The target is a peptidoglycan-binding LysM protein from Bacteria.

Target sequence: MKSLQDFLDALGKRESGGCYKAFNKYGYAGKYQMGEAALIDAGYYKKNTNYNNDWSGTFNGKDGVYSIQDFLNNPAAQENAQIAFKKRQWLYLKAVGAHLYTGNIINGYTITQSGLLAGAHLKGAGGVIEYLKSDGLKNPKDAFGTSVESYIKNFAGYDVSYICK

Starting binder sequence, 86 residues: MSVADLRRHRRQLRRAARRILRAVEENGLDADSSIDDIARGVVDFMEENNIDLDYASFYLRVIKALLEDDDVDDDTFDELIEEYSR

Every structure, contact and ranking described here was computed rather than measured, so each statement about binding is a prediction that still awaits an experiment.

The starting sequence served as the first current lead, and the first design made two substitutions in it, Arg40Asn/Ala56Trp. Arg40, on the binder's second helix, formed a salt bridge with the target's Asp41. Ala56, on the third helix, made only slight contact with the target's Ala95. The design ranked far worse in the predictions, and the lead was kept. The model did not settle on a reliable placement for either new side chain, so their contacts cannot be read. Asparagine has no charge to offer Asp41, which may have hurt, but tryptophan is also a very large replacement for alanine, and this pair cannot separate the two effects.

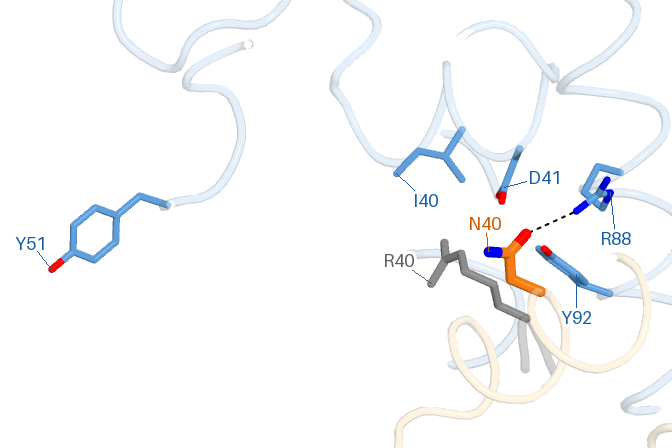
Binder substitution Arg40Asn beside target residues Asp41, Arg88 and Tyr92, with the old side chain in gray, the new one in orange and the target's residues in blue. Only one of the repeated predictions is pictured each time, with dashes for its possible hydrogen bonds; some don't hold up in repeat predictions, and the text doesn't count them.

The next design changed position 40 alone, with Arg40His. In the lead, Arg40 still held its salt bridge with the target's Asp41. The predicted effect was negative, and the substitution was dropped. His40 was not short of partners: it hydrogen-bonded with the target's Asp41 and Tyr92 and also packed against Tyr92. A likely reason for the loss is charge, since histidine is often neutral and so a less dependable partner for an aspartate than arginine, which is reliably positive.

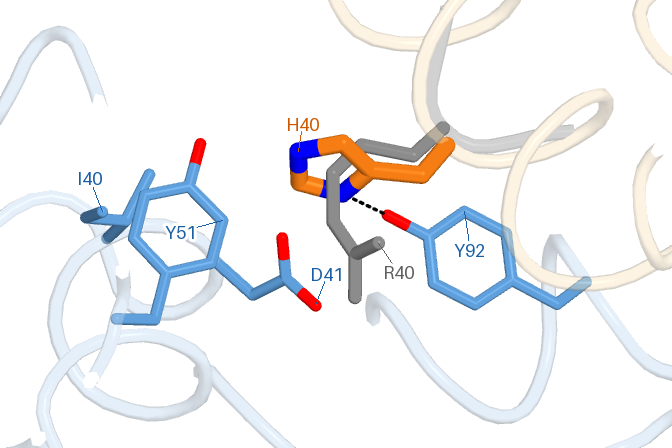
Binder substitution Arg40His beside target residues Asp41 and Tyr92.

Two neighbors on the second helix changed together in Ala39Glu/Val43Ile. Ala39 packed against the target's Tyr92, while Val43 lay against both Arg88 and Tyr92. Predicted affinity decreased sharply, and the current lead stayed in place. Neither new side chain could be positioned with confidence. Isoleucine is close to valine in character, whereas glutamate brings both bulk and charge to a spot that held a small nonpolar group. That makes Ala39Glu the likelier source of trouble, though the pair does not prove it.

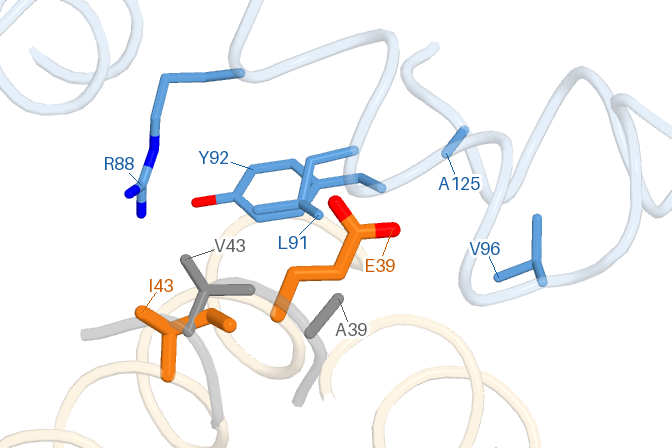
Binder substitutions Ala39Glu and Val43Ile near target residues Arg88, Leu91, Tyr92 and Val96.

Another design altered three charged residues of the second helix at once: Arg40Leu/Asp44Glu/Glu47Lys. Arg40 was paired with the target's Asp41, and both Asp44 and Glu47 formed salt bridges with the target's Arg88. This combination ranked far worse than the lead and was not carried forward. No dependable placement emerged for any of the three. Glu47Lys would put a positive charge where a negative one had faced Arg88, and Arg40Leu would remove the charge facing Asp41. Either could plausibly weaken the predicted interface, and their shares cannot be divided here.

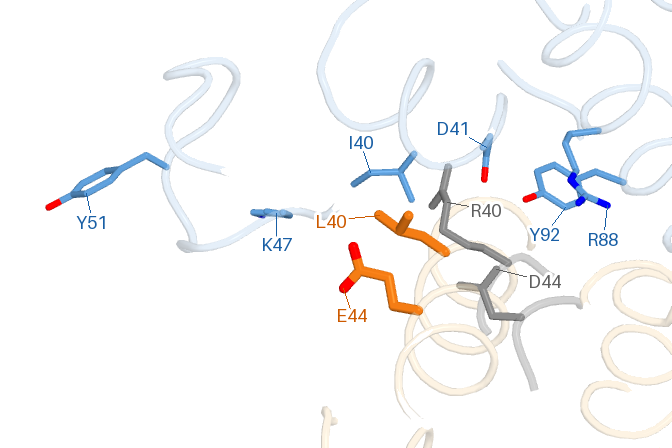
Binder substitutions Arg40Leu and Asp44Glu near target residues Asp41, Arg88 and Tyr92.

Attention now shifts to the third helix, where Leu60Phe was made alone. Leu60 packed against the target's Ala95. The design ranked better, and Phe60 became part of the new current lead. The phenylalanine packed against the target's Val96 as well as Ala95. Nearby, the binder's Ile35 gained contact with Gly126 and Ala56 now packed on Ala95, while Val43 lost its contact with Arg88. The larger aromatic side chain probably helped by covering more of this nonpolar patch.

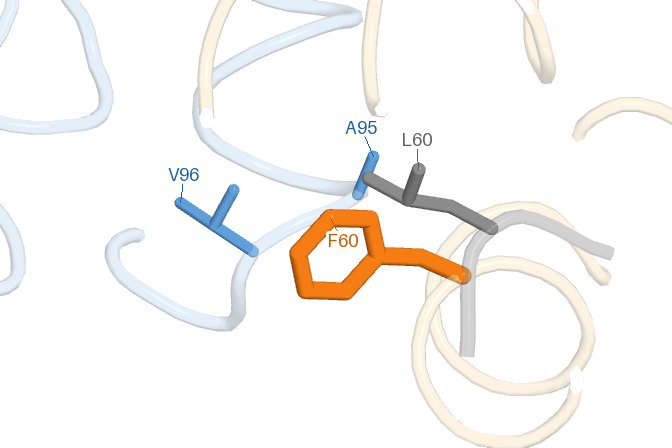
Binder substitution Leu60Phe beside target residues Ala95 and Val96.

In the Phe60 background, Arg40Leu was tested by itself. Arg40 now packed against the target's Tyr92 in addition to its salt bridge with Asp41. Predicted affinity again fell by a large margin, and arginine was retained. Leu40 had no trustworthy placement, so its new surroundings are unknown. What is certain is that leucine cannot form a salt bridge, and the loss of that charge opposite Asp41 is the simplest explanation.

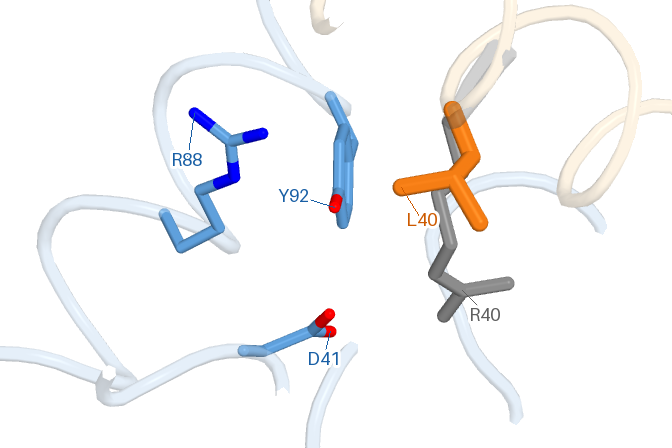
Binder substitution Arg40Leu beside target residues Asp41, Arg88 and Tyr92.

Three substitutions were then combined as Ala39Gly/Glu47Gln/Ser57Arg. Ala39 packed on the target's Tyr92, Glu47 formed a salt bridge with Arg88, and Ser57, on the third helix, packed on Ala95. The design ranked far worse and was set aside. Gly39 kept only marginal contact with Tyr92, as did Gln47 with Arg88, and Arg57 lay loosely near the target's Lys94, Ala95 and His99. Val43 regained contact with Arg88, but Ala56 lost its packing on Ala95. Glutamine's lack of charge may have contributed by ending the salt bridge, although three simultaneous changes leave the blame shared.

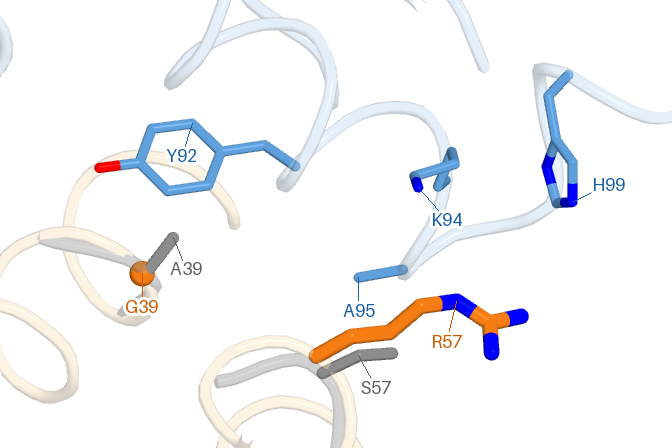
Binder substitutions Ser57Arg and Ala39Gly near target residues Tyr92, Lys94, Ala95 and His99, with the earlier binder laid onto the new pose.

Ile63Val was a milder change on the third helix. Ile63 had no steady contact with the target. The predicted effect was neutral, with the design ranking about level with the lead, which was left unchanged. Val63 made no steady contact either. Swapping one nonpolar side chain for a slightly smaller one, away from the target, would be expected to matter little.

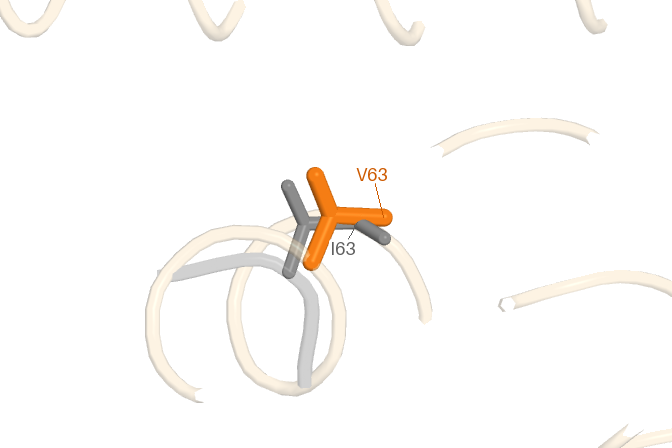
Binder substitution Ile63Val, with no target residue close enough to be drawn.

Position 39 was examined alone through Ala39Tyr. The alanine sat against the target's Tyr92. This design ranked far worse, so Ala39 remained. Tyr39 could not be placed reliably, which means no new contact can be credited or blamed. Size is the probable issue: tyrosine is far bulkier than alanine, and the space beside Tyr92 may not accommodate it.

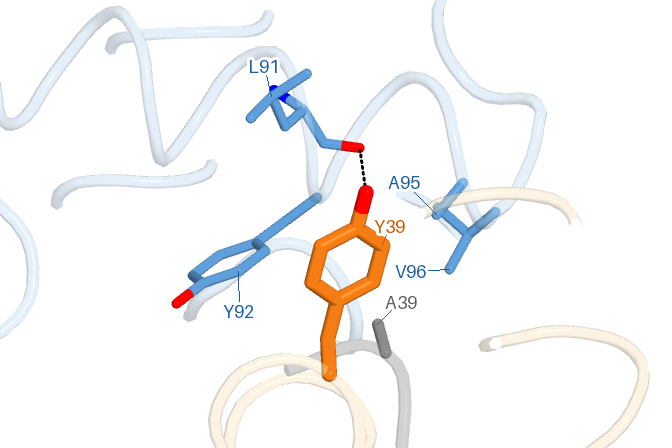
Binder substitution Ala39Tyr near target residues Leu91, Tyr92, Ala95 and Val96.

A further design joined three scattered substitutions, Leu21His/Ala56Ser/Asp71Thr. Leu21, on the first helix, and Asp71, in a loop, had no steady contact with the target, while Ala56 packed on the target's Ala95. The predicted effect was positive, and all three substitutions entered the new current lead. Ser56 packed on Ala95 just as alanine had, and His21 and Thr71 remained without steady target contacts. The contacts therefore do not explain the gain, nor do they show which substitution produced it.

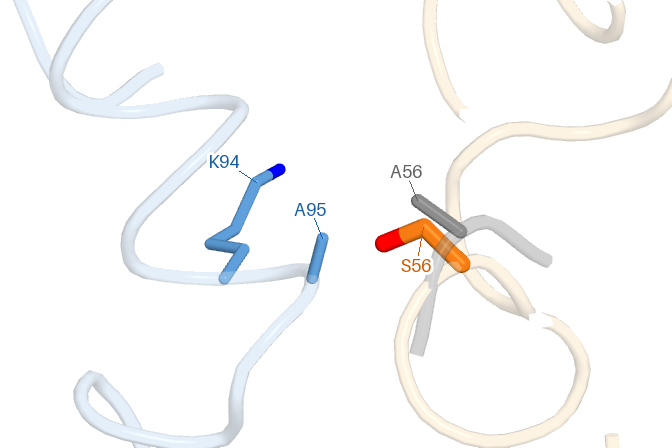
Binder substitution Ala56Ser beside target residues Lys94 and Ala95.

Ser56Gln followed as a single substitution in that background. Ser56 was packed against the target's Ala95. The design ranked worse, and serine was kept. Yet Gln56 appeared to gain contacts: its side chain hydrogen-bonded to the backbone of the target's Leu91 and packed against Lys94 and Ala95. Neighboring Ser57 also formed a hydrogen bond to the backbone of Lys94 while losing its packing on Ala95. This is a useful caution, because a longer list of contacts did not bring a better prediction, and the contacts alone do not say why.

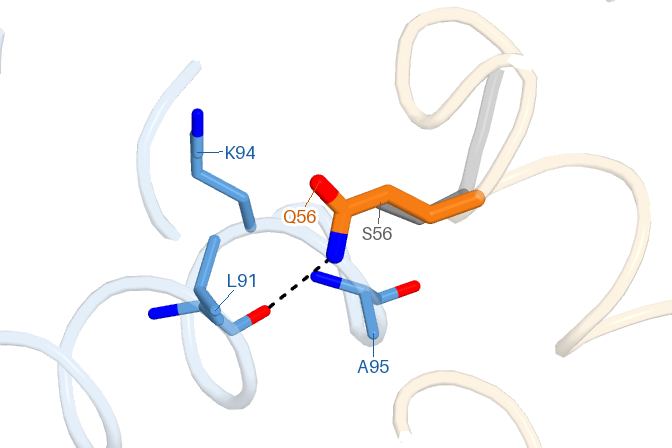
Binder substitution Ser56Gln beside target residues Leu91, Lys94 and Ala95.

Asp36Ala tested a polar residue on the second helix. The side chain of Asp36 hydrogen-bonded to the backbone of the target's Ala125 and Gly126, and it packed against Gly124 and Ala125. Predicted affinity decreased greatly, and the aspartate stayed. Ala36 had no steady contact with the target. Alanine's side chain cannot form hydrogen bonds, so losing those links to the target's backbone probably accounts for much of the drop.

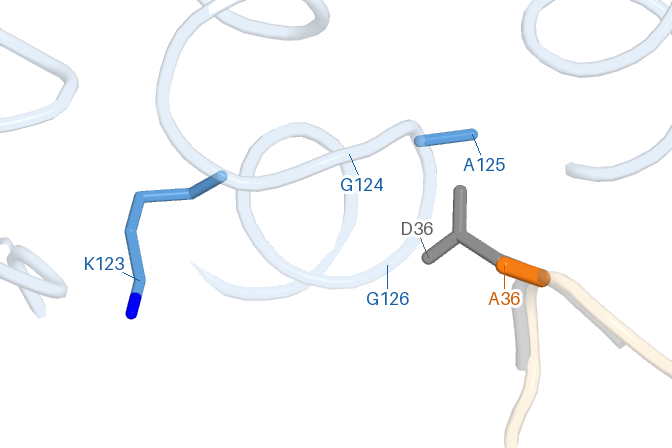
Binder substitution Asp36Ala near target residues Lys123, Gly124, Ala125 and Gly126.

Val43Asp/Asp44Asn changed two adjacent residues on the same helix. Val43 packed against the target's Leu91 and Tyr92, and Asp44 held a salt bridge with Arg88. The pair ranked far worse, and neither substitution was adopted. Asp43 kept contact with Tyr92 but not Leu91, and Asn44 exchanged the salt bridge for a hydrogen bond to Arg88. Elsewhere, Ile35 gained packing on Val96 and Arg40 on Asp41, while Ser56 lost its contact with Ala95. The shift in charge at both positions is a reasonable suspect, but the two effects remain entangled.

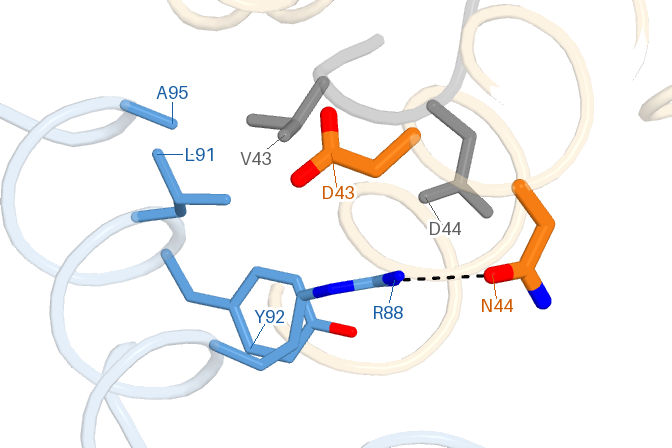
Binder substitutions Val43Asp and Asp44Asn near target residues Arg88, Leu91, Tyr92 and Ala95.

His9Asn lay on the first helix, where His9 had no steady contact with the target. The design ranked about the same as the lead, which was not replaced. Asn9 also lacked steady contact. With both side chains away from the interface, little direct effect would be expected.

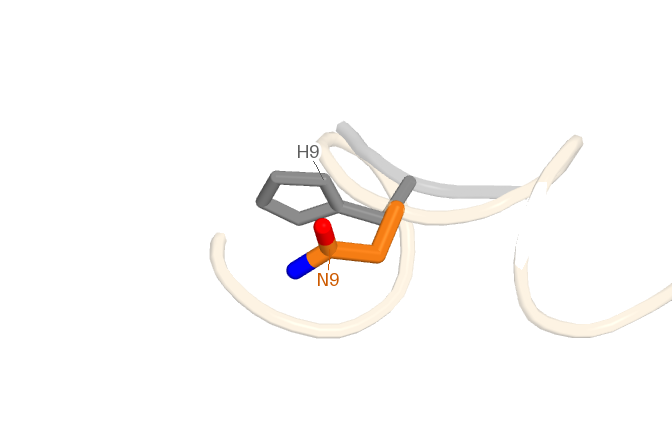
Binder substitution His9Asn, with no target residue close enough to be drawn.

Leu80Phe/Tyr84His altered the fourth helix. Neither original residue had steady contact with the target. The design ranked better, and both substitutions were carried forward. Phe80 and His84 did not touch the target steadily either, and the one reported change at the interface was a loss, Ser57's packing on Ala95. The contacts offer no explanation for the improvement, and the two contributions cannot be separated.

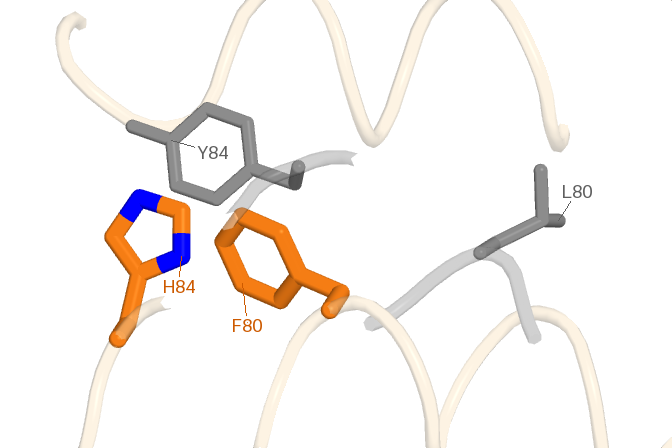
Binder substitutions Leu80Phe and Tyr84His, with the earlier binder laid onto the new pose and no target residue close enough to be drawn.

That design was the overall best. It combined Leu60Phe, Leu21His, Ala56Ser, Asp71Thr, Leu80Phe and Tyr84His, and it ranked far better than the starting binder, with a confidently modelled interface.

Final binder sequence: MSVADLRRHRRQLRRAARRIHRAVEENGLDADSSIDDIARGVVDFMEENNIDLDYSSFYFRVIKALLEDDTVDDDTFDEFIEEHSR

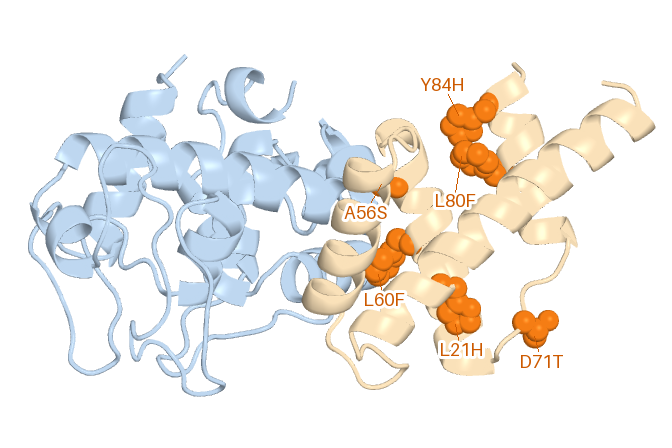
The whole final complex, with the target in pale blue, the binder in pale orange and the side chains that differ from the start as orange spheres.

For this target, the predictions favor a second helix that matches charge with charge. Position 40 needs arginine facing the target's Asp41; histidine alone was predicted worse, and leucine alone far worse. Position 36 needs aspartate, whose side chain hydrogen-bonds to the backbone of Ala125 and Gly126. Acidic residues at 44 and 47 suit the target's Arg88, though they were altered only alongside other residues, so their separate importance is less certain.

Between these polar contacts, the predictions favor a small alanine at 39, beside Tyr92, and advise against tyrosine there. A nonpolar valine at 43 fits Leu91 and Tyr92, but that position was never tested alone. On the third helix, phenylalanine at 60 suits the patch formed by Ala95 and Val96. At 56, small serine is preferred over glutamine, while its advantage over alanine is unproven.

Positions 9 and 63 tolerated the mild changes tried. The substitutions at 21, 71, 80 and 84 came with predicted gains but no steady target contacts, so they are worth keeping together without claiming a mechanism. Above all, avoid removing the charge at 40, the hydrogen-bonding side chain at 36 or the small residue at 39, and do not judge a substitution by its number of contacts alone.